# One face of a GYD domain, one nanobody, and the side chains between them

The target is a GYD domain-containing protein from Acidimicrobiales, and the sequence used here may be only one domain of it. The binder is a nanobody, a single antibody domain that reaches its target mainly through three loops, CDR1 to CDR3. Every structure and every verdict below is computed; nothing has been tested at the bench, so whether any of these designs really binds is unknown.

Target sequence: MPKAVMFGKYSTEAWKGAVEQGATARETQVRALFESLGASLDGFYMLPGGDWDFMLMVDVPGADTLAAVKKAVSPTGAVVAQDTRVIMTAAEFDASGSGSYNAPNG

Starting binder sequence: QVQLQESGGGLVQAGGSLRLSCAASGNSVSGFLMGWYRQAPGKEREFVAGILNEYSNPADSVKGRFTISRDNAKNTVYLQMNSLKPEDTAVYYCAAIDLRRFLDYWGQGTQVTVSS

Predicted starting complex, target first:
């Protein structure tokens, strides 16, 4: 199952909620979001410096799931910028290349 | 502020069906992440199914048997439970998550009991 990393930046309103309820409550809500979209949250990290506010790692069935996440989250206004990358372990990278890349069917 | 009220629980024989309802009041939940969770005695609360906009997914343990849906005009979310098993016996909770503000709301729960 493909793994992705997502960097994101919160709106002011989302930050107010995160400070009020805590980042652990946000992680629980993010896990529920990914479960509802057929994905699995592997990790969630708050970023105290730099241009991004959080980073997360997620297992997804395929690229259409990443598109579904973007479509579901963008209208909420909570995440005002994001950068999402498919990632591989070194072993996965070494094992690929004997054919064309294809997303797994869901 | 959102209040959630579950209904539709009860006693049912194995193989039967139930439809749970979760009526929301106080505010529209049309943009919220809505979900059903369940908790059996002595166990942790577990995810059953979730819906956000047109996207929905049941947990693997109930896939093919349970379906979540929503009616935004009635501000209500449903869980259709088919082919029920004794293992499905639990208190079922509805949850609404406002992803914009990191606020979540929970109902009081409704008991579902599946007799063998």
């Amino acid at each position: 199952m493909p793994k992705a990393v997502m960097f994101g930046k919160y709106s002011t309103e989302a930050w107010k909620g995160a400070v009020e309820q805590g980042a652990t409550a946000r992680e629980t809500q993010v896990r529920a979001l990914f479960e509802s979209l057929g994905a699995s949250l592997d990790g969630f990290y708050m970023l105290p410096g730099g241009d991004w506010d959080f980073m997360l790692m997620v297992d997804v069935p395929g690229a259409d799931t990443l598109a579904a996440v973007k479509k579901a989250v963008s209208p909420t206004g909570a995440v005002v910028a994001q950068d999402t990358r498919v990632i591989m372990t070194a072993a996965e990278f070494d094992a690929s290349g004997s054919g064309s890349y294809n997303a797994p069917n869901g | 502020q959102v209040q959630l009220q579950e209904s539709g629980g009860g006693l049912v024989q194995a193989g039967g069906s139930l439809r749970l309802s979760c009526a929301a009041s106080g505010n529209s939940v049309s943009g919220f992440l809505m979900g059903w969770y369940r908790q059996a005695p002595g166990k942790e609360r577990e995810f059953v199914a979730g819906i956000l906009n047109e996207y929905s997914n049941p947990a693997d343990s109930v896939k093919g048997r349970f379906t979540i849906s929503r009616d935004n005009a009635k501000n209500t979310v449903y869980l259709q439970m088919n082919s029920l098993k004794p293992e499905d016996t639990a208190v079922y909770y509805c949850a609404a998550i406002d992803l914009r503000r990191f606020l979540d709301y929970w109902g009081q729960g409704t008991q579902v009991t599946v007799s063998s």

Residues are counted straight along each chain, not by an antibody numbering scheme. The site is mostly helical. One part runs from Glu13 to Gln29 of the target, with small residues such as Ala14, Gly17 and Ala18 among polar ones. Another runs from Ala32 to Gly38, and a third from Ala68 to Ala78. In the starting model, the binder's CDR3 lies mainly over the first part and its CDR2 over the other two. Each mutant below is compared with the running best, which at first is the starting design.

1. Q: In CDR2, Leu52 rests against the target's Ala72, and neighbouring Asn53 only grazes it. I'm deciding whether to order the mutant with isoleucine in place of Leu52 and serine in place of Asn53. Does it bind the target better or worse than the running best? A: Better; predicted binding improves, and this mutant becomes the running best. Ile52 now meets the target's Leu33, Leu37 and Ala72, while Ser53 makes no steady contact. The wider nonpolar contact at 52 probably helps, though the two edits are not tested apart.

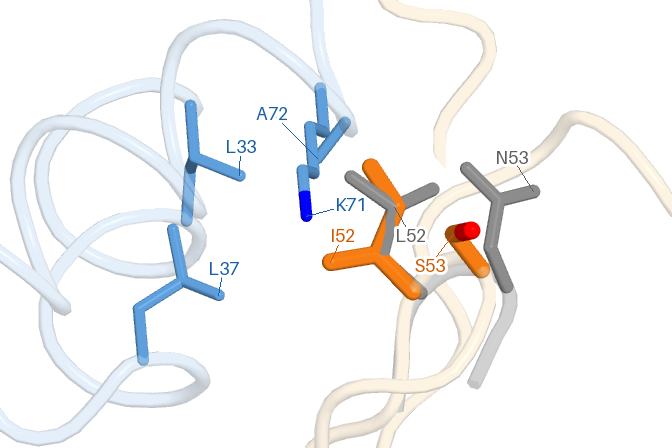
Isoleucine in place of Leu52 and serine in place of Asn53 near the target's Leu33, Leu37, Lys71 and Ala72, with the old side chains gray, the new ones orange and the target's residues blue. Throughout, dashed lines are the polar contacts of just the one model drawn; the text follows the consensus of the predictions, so the two can differ.

2. Q: Ile51 in CDR2 lightly brushes the target's Ser36. Arg100 in CDR3 touches Glu13 and Thr76 and forms a salt bridge with Glu13. Would valine in place of Ile51 and aspartate in place of Arg100 disrupt binding to the target? A: Yes, predicted binding is badly disrupted, and the running best stays. Val51 behaves like its predecessor, but Asp100 keeps only the Thr76 contact, and the binder's Tyr55 loses its contact with Lys71. The likely reason is charge: aspartate puts a negative group where a positive one had faced Glu13.

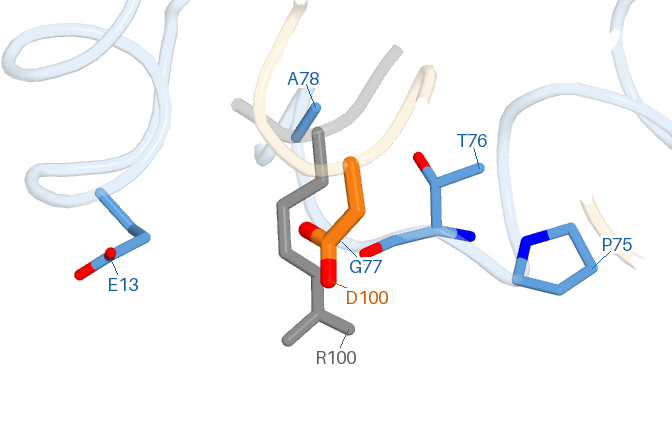
Aspartate in place of Arg100 near the target's Glu13, Pro75, Thr76, Gly77 and Ala78.

3. Q: The same Arg100, with its salt bridge to the target's Glu13, is edited again, together with Ser53, which has no steady contact. Is the mutant with leucine in place of both Ser53 and Arg100 worth pursuing for binding? A: Yes, it is predicted to bind better, and both leucines are carried forward. Leu53 reaches the target's Ala72. Leu100 touches Glu13, Thr76, Gly77 and Ala78, while Ile52 gives up Leu37. Nonpolar contact around Ala78 may more than repay the lost salt bridge, though Leu53 could share the credit.

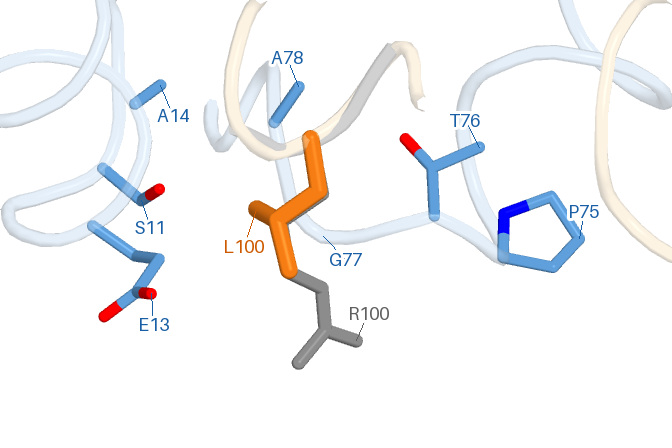
Leucine in place of Arg100 near the target's Ser11, Glu13, Ala14, Pro75, Thr76, Gly77 and Ala78.

4. Q: Phe102 in CDR3 lies among the target's Tyr10, Ala14, Gly17, Ala18, Gln21 and Arg26, and its backbone hydrogen-bonds to Gln29. Leu103 rests on Gln21. I hope you don't mind my asking, but do tryptophan in place of Phe102 and tyrosine in place of Leu103 reduce how well the binder holds onto the target? A: No, the predicted hold is about the same, so the running best stays. Trp102 shifts to Arg26, Gln29, Val30 and Leu33, with backbone bonds to Gln21 and Gln29. Tyr103 touches Gly17, Glu20 and Gln21 and hydrogen-bonds to Glu20. Elsewhere, Leu99 and Asp104 each lose a hydrogen bond, so gains and losses may roughly cancel.

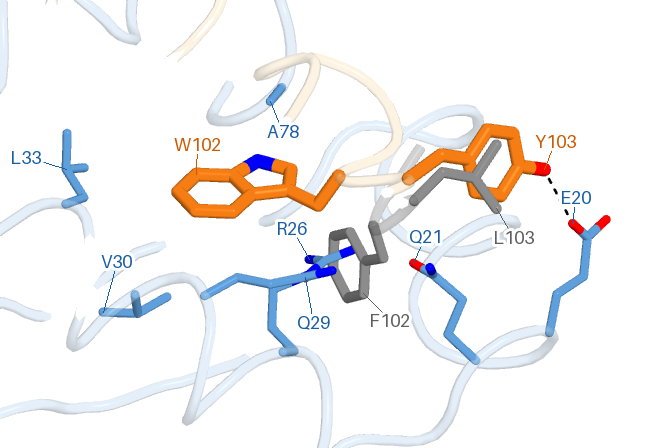
Tryptophan in place of Phe102 and tyrosine in place of Leu103 near the target's Glu20, Gln21, Arg26, Gln29, Val30, Leu33 and Ala78.

5. Q: In CDR2, Tyr55 covers the target's Leu37 and Ala68. Asn57 touches Ser36 and Gly38, its side chain hydrogen-bonds to the backbone of Glu35, and its own backbone pairs with that of Ser36. With respect to the target, does the mutant with isoleucine in place of Tyr55 and threonine in place of Asn57 bind more tightly than the running best? A: No; predicted binding is weaker, and the edits are dropped. Ile55 keeps the same neighbours. Thr57 touches only Ser36, with a side-chain bond to its backbone. The lost hydrogen bonding at 57 may matter, but losing the aromatic ring at 55 could too.

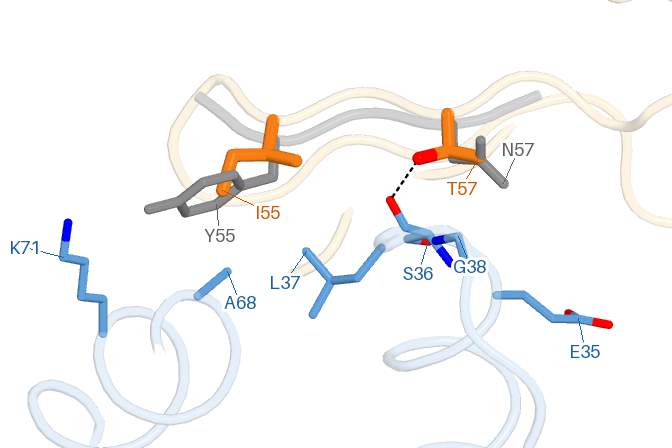
Isoleucine in place of Tyr55 and threonine in place of Asn57 near the target's Glu35, Ser36, Leu37, Gly38, Ala68 and Lys71.

6. Q: Two CDR3 residues, Ile97 and Asp104, both touch the target's Gln29, and Asp104 also hydrogen-bonds to it. Do phenylalanine in place of Ile97 and threonine in place of Asp104 enhance binding of the binder to the target? A: Yes, they enhance predicted binding, and this mutant becomes the running best. Phe97 touches Ala32 as well as Gln29, and Thr104 keeps the hydrogen bond. The backbones of Asp98 and Leu103 now bond to Gln29, while that of Phe102 no longer does. The larger ring at 97 may help by covering Ala32, but the pair shares the credit.

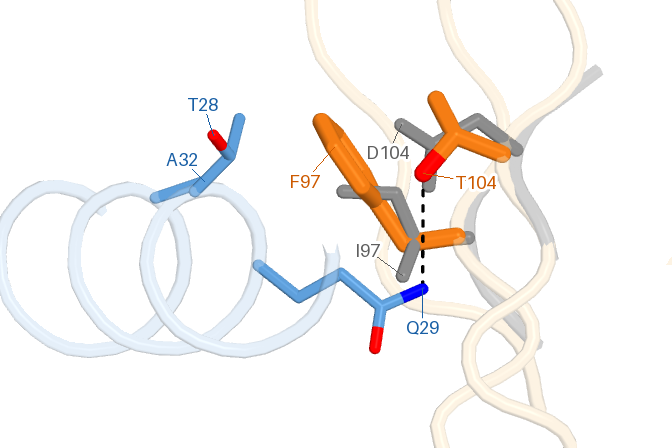
Phenylalanine in place of Ile97 and threonine in place of Asp104 near the target's Thr28, Gln29 and Ala32.

7. Q: Leu53 touches the target's Lys71 and Ala72, and Leu100 touches Glu13, Gly77 and Ala78. I'm deciding whether to order the mutant with arginine in place of both leucines. Does it bind better or worse than the running best? A: Worse; predicted binding drops, and the leucines stay. Arg53 keeps Ala72 but not Lys71. Arg100 regains a salt bridge with Glu13 and touches Thr76, but leaves Gly77 and Ala78. The lost nonpolar contact at 100 may outweigh the regained charge pair, though Arg53 could also be at fault.

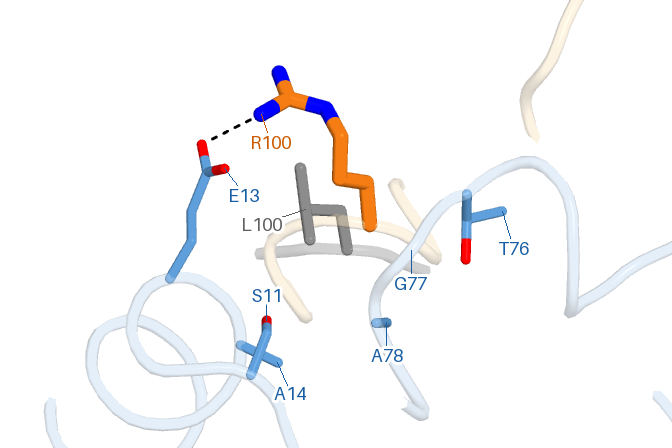
Arginine in place of Leu100 near the target's Ser11, Glu13, Ala14, Thr76, Gly77 and Ala78.

8. Q: Asn57 hydrogen-bonds to the target's Glu35 and Ser36, and the backbone of Asp98 bonds to Gln29. Would tyrosine in place of Asn57 and glutamine in place of Asp98 disrupt binding to the target? A: No, predicted binding looks undisturbed, and the running best stays. Tyr57 loses both hydrogen bonds but lies across Ser36, Leu37 and Gly38. Gln98 keeps its backbone bond. The broad contact of the tyrosine ring may make up for the missing bonds.

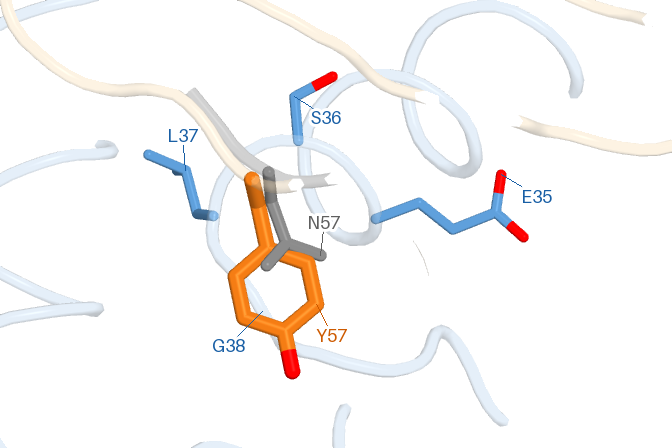
Tyrosine in place of Asn57 near the target's Glu35, Ser36, Leu37 and Gly38.

9. Q: Phe97 sits on the target's Gln29 and Ala32. Leu99 touches Gln29, and its backbone bonds to Arg26. Is the mutant with tyrosine in place of Phe97 and valine in place of Leu99 worth pursuing for binding? A: No, it is predicted to bind worse, and neither edit is kept. Tyr97 has the same neighbours as before. Val99 keeps the backbone bond but touches Thr76 instead of Gln29. These small changes do not really explain the drop.

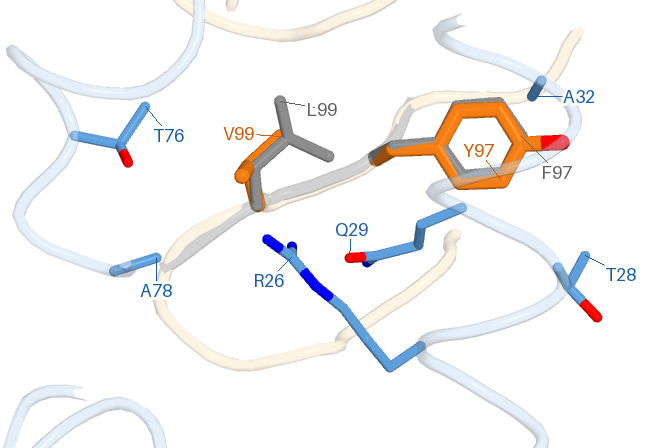
Tyrosine in place of Phe97 and valine in place of Leu99 near the target's Arg26, Thr28, Gln29, Ala32, Thr76 and Ala78.

10. Q: Gly50 in CDR2 just grazes the target's Ser36, and Leu99 still touches Gln29 and bonds through its backbone to Arg26. I hope you don't mind my asking, but do serine in place of Gly50 and proline in place of Leu99 reduce how well the binder holds onto the target? A: Yes, the predicted hold is greatly reduced, and the running best stays. Ser50 also only grazes Ser36, and Pro99 keeps its backbone bond but moves to Thr76. Contacts fade elsewhere: Phe47 with Glu35, Asn57's backbone with Ser36, and Phe97 with Ala32. Proline's rigid ring may constrain CDR3 unfavourably, though Ser50 cannot be cleared.

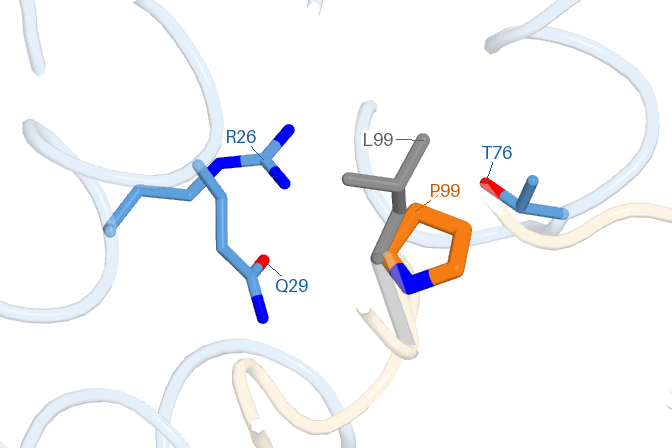
Proline in place of Leu99 near the target's Arg26, Gln29 and Thr76.

11. Q: Leu99 touches the target's Gln29, and Phe102 spans Tyr10, Ala14, Gly17, Ala18, Gln21 and Arg26. With respect to the target, does the mutant with isoleucine at both positions, in place of Leu99 and Phe102, bind more tightly than the running best? A: No; predicted binding is weaker, and the edits are left behind. Ile99 keeps its backbone bond to Arg26 but touches Thr76. Ile102 loses Tyr10 and Ala14 and gains Ala25 and Gln29. Contacts are traded more than lost, so they do not settle the cause.

12. Q: Phe102 has the same broad set of target neighbours, from Tyr10 to Arg26. Leu103 touches Gln21, and its backbone bonds to Gln29. Do asparagine in place of Phe102 and lysine in place of Leu103 enhance binding of the binder to the target? A: No, predicted binding is essentially unaltered, so the running best stays. Asn102 gives up Tyr10, Ala14 and Ala18, but its side chain hydrogen-bonds to the backbones of Gly17, Gly22 and Arg26. Lys103 keeps both of the old contacts. The new polar bonds may stand in for the lost ring contact.

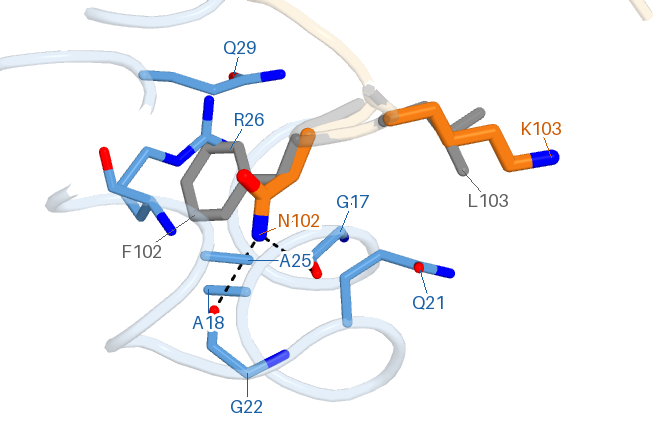
Asparagine in place of Phe102 and lysine in place of Leu103 near the target's Gly17, Ala18, Gln21, Gly22, Ala25, Arg26 and Gln29.

13. Q: Asp98 bonds through its backbone to the target's Gln29, and Arg101 forms a salt bridge with Glu13. I'm deciding whether to order the mutant with glutamate in place of Asp98 and serine in place of Arg101. Does it bind better or worse than the running best? A: Neither; predicted binding is about the same, and the running best stays. Glu98 keeps the backbone bond, while Ser101 only skims Gly17 and Gln21. Thr104 loses its bond to Gln29 as the backbone of Phe102 gains one. The salt bridge at 101 therefore seems dispensable in this model.

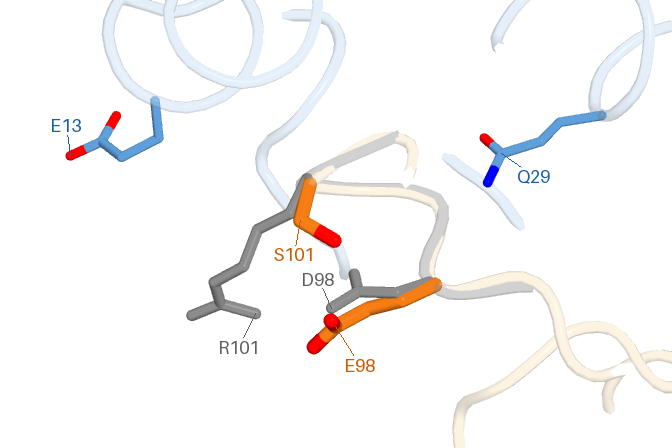
Glutamate in place of Asp98 and serine in place of Arg101 near the target's Glu13 and Gln29.

14. Q: Leu100 touches the target's Glu13, Gly77 and Ala78, and Phe102 fills its usual place between Tyr10 and Arg26. Would tyrosine in place of Leu100 and isoleucine in place of Phe102 disrupt binding to the target? A: Yes, predicted binding is severely disrupted, and the running best stays. Yet Tyr100 still touches Glu13, Thr76 and Gly77, losing only Ala78, and Ile102 loses only Gln21. The contacts are too similar to explain so large a fall; tyrosine's extra bulk at 100 is one possible cause.

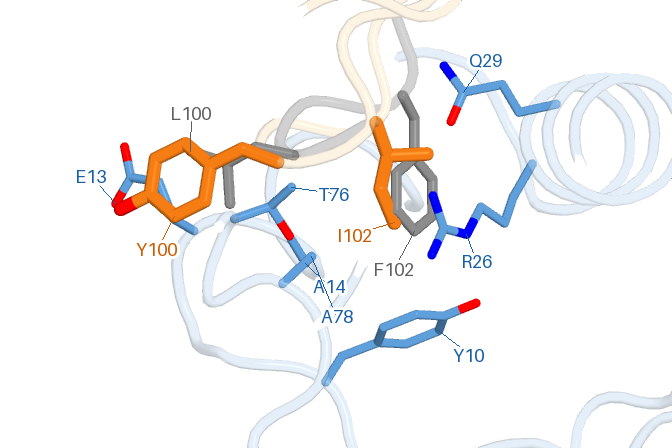
Tyrosine in place of Leu100 and isoleucine in place of Phe102 near the target's Tyr10, Glu13, Ala14, Arg26, Gln29, Thr76 and Ala78.

15. Q: Leu53 touches the target's Lys71 and Ala72. Leu103 touches Gln21 and bonds through its backbone to Gln29. Is the mutant with glutamate in place of Leu53 and asparagine in place of Leu103 worth pursuing for binding? A: Not for binding; the prediction is about unchanged, and the running best stays. Glu53 has no steady contact, while Asn103 keeps everything Leu103 had. Arg101 gains a salt bridge with Glu20, which may offset the loss at 53.

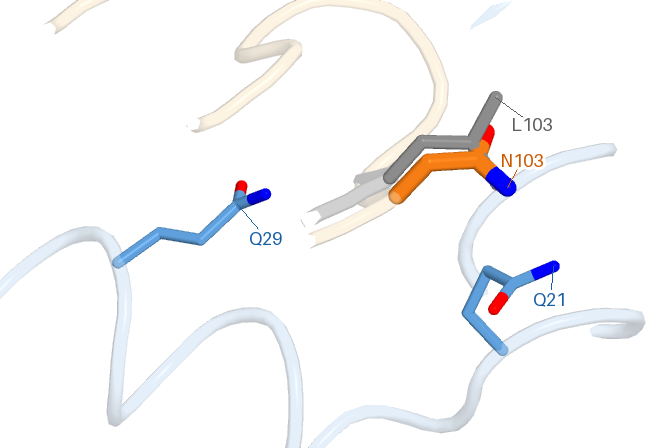
Asparagine in place of Leu103 near the target's Gln21 and Gln29.

16. Q: Ile51 brushes the target's Ser36, and Leu99 touches Gln29 while its backbone bonds to Arg26. I hope you don't mind my asking, but do arginine in place of Ile51 and tyrosine in place of Leu99 reduce how well the binder holds onto the target? A: Yes, the predicted hold is much reduced, and the running best stays. Arg51 still only brushes Ser36. Tyr99 actually gains contacts, with Arg26, Leu33, Val73 and Thr76, and side-chain bonds to the backbones of Gln29 and Leu33. The contacts point the other way, so the cause is unclear.

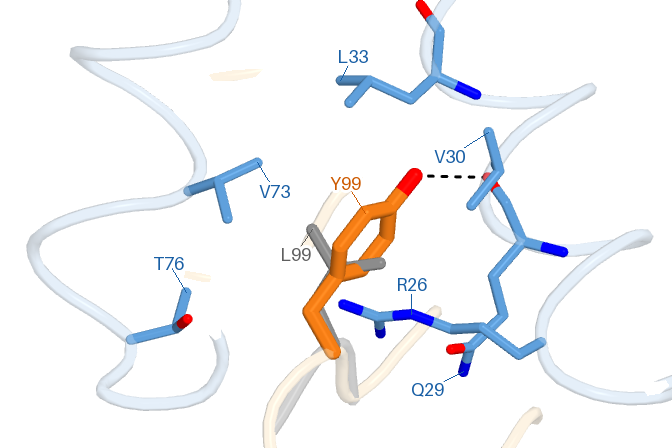
Tyrosine in place of Leu99 near the target's Arg26, Gln29, Val30, Leu33, Val73 and Thr76.

17. Q: Leu99 is edited again, from the same contacts with the target's Gln29 and Arg26, along with Phe102 and its neighbours from Tyr10 to Arg26. With respect to the target, does the mutant with phenylalanine in place of Leu99 and asparagine in place of Phe102 bind more tightly than the running best? A: No, predicted binding is essentially unchanged, and the running best stays. Phe99 keeps its old contacts and adds Leu33. Asn102 again bonds to the backbones of Gly17, Gly22 and Arg26, while Arg101 loses its salt bridge. The new contacts may balance the lost ones.

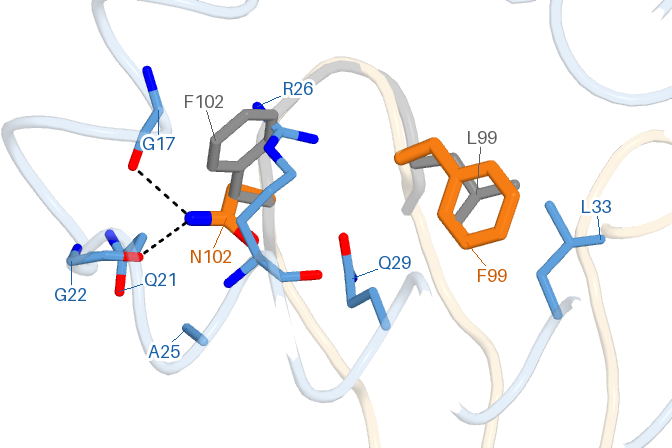
Phenylalanine in place of Leu99 and asparagine in place of Phe102 near the target's Gly17, Gln21, Gly22, Ala25, Arg26, Gln29 and Leu33.

18. Q: Phe97 covers the target's Gln29 and Ala32, and Leu103 touches Gln21 and bonds through its backbone to Gln29. Do leucine in place of Phe97 and lysine in place of Leu103 enhance binding of the binder to the target? A: No, predicted binding is about the same, and the running best stays. Leu97 keeps Gln29 but loses Ala32, which the binder's Phe47 now touches instead. Lys103 keeps both contacts. That replacement at Ala32 may be why the smaller side chain is tolerated.

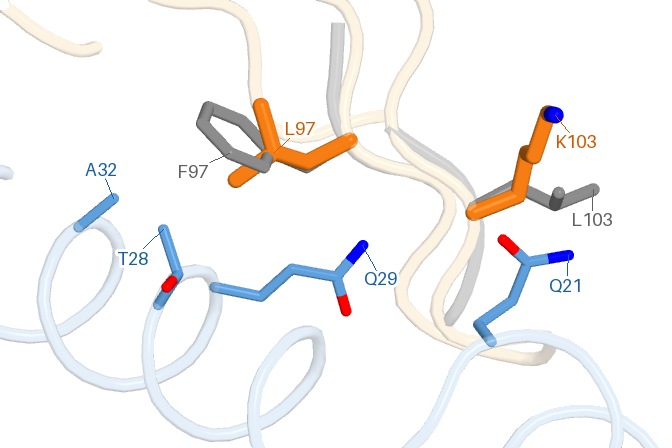
Leucine in place of Phe97 and lysine in place of Leu103 near the target's Gln21, Thr28, Gln29 and Ala32.

19. Q: Phe97 touches the target's Gln29 and Ala32, and Phe102 spans Tyr10 to Arg26. I'm deciding whether to order the mutant with isoleucine in place of Phe97 and glycine in place of Phe102. Does it bind better or worse than the running best? A: Neither; predicted binding is about the same, and the running best stays. Ile97 keeps only Gln29. Gly102 has just a backbone bond to Gln29, while Asp98 and Leu103 lose theirs. Leu100 gains a backbone bond to Arg26, but the contacts do not explain how so much can go at so little cost.

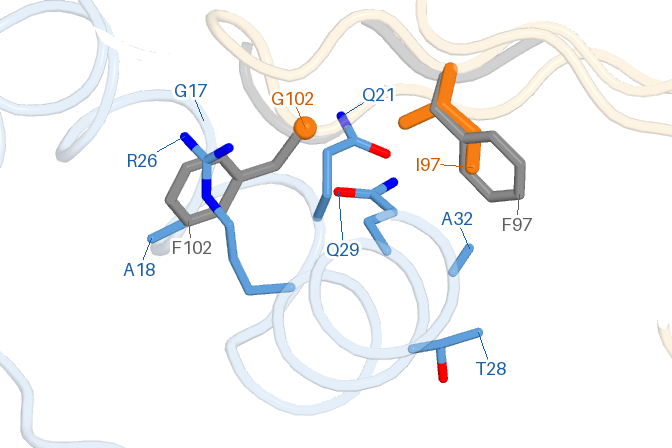
Isoleucine in place of Phe97 and glycine in place of Phe102 near the target's Gly17, Ala18, Gln21, Arg26, Thr28, Gln29 and Ala32.

The overall best is the mutant from the sixth question. It differs from the starting design by Ile52, Leu53, Phe97, Leu100 and Thr104, and its binding is predicted to be far better than the start, with a confidently modelled interface.

Final binder sequence: QVQLQESGGGLVQAGGSLRLSCAASGNSVSGFLMGWYRQAPGKEREFVAGIILEYSNPADSVKGRFTISRDNAKNTVYLQMNSLKPEDTAVYYCAAFDLLRFLTYWGQGTQVTVSS

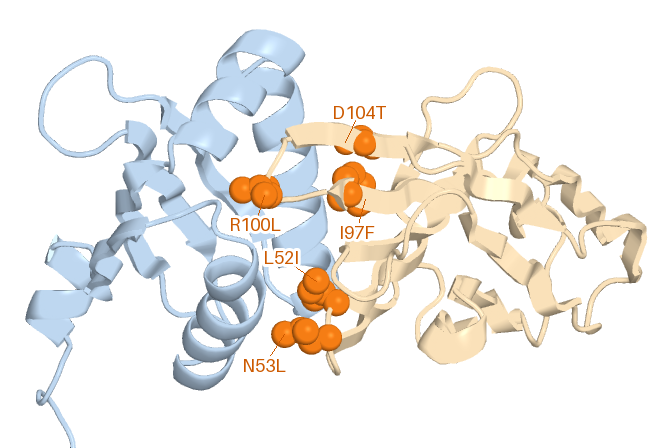
The whole final complex, with the target pale blue, the binder pale orange and the side chains that differ from the start shown as orange spheres.

What does this target want from a binder? At 100, the predictions favor leucine, a nonpolar side chain of moderate size beside Glu13, Gly77 and Ala78. Aspartate, arginine and tyrosine all appear in mutants that lose to it, so acidic groups look risky there, and a salt bridge with Glu13 is not enough. At 99, leucine is the safest choice. Phenylalanine holds level, but valine, isoleucine, proline and tyrosine all sit in losing pairs, proline and tyrosine in the worst of them.

In CDR2, isoleucine at 52 suits the nonpolar patch of Leu33 and Ala72. Tyr55 and Asn57 are best not changed together to isoleucine and threonine, though tyrosine at 57 is tolerated. Gly50 and Ile51 were edited only in pairs that fell badly, so leaving them alone is the cautious course. Leucine at 53 came in with a gain, yet glutamate there costs nothing visible, so its own value is uncertain.

Other positions are more forgiving. At 97, phenylalanine arrived with a gain, but leucine and isoleucine hold level in later pairs, so some of that gain may belong to Thr104, which keeps a hydrogen bond to Gln29. Position 102 accepts tryptophan, asparagine and even glycine, while isoleucine appears only in losing pairs. Positions 98, 101 and 103 tolerate every edit tried, which leaves room to tune other properties there. Above all, the predictions favor a good nonpolar fit near Ala72 and Ala78 over extra charge, and warn that more contacts do not always mean a better design.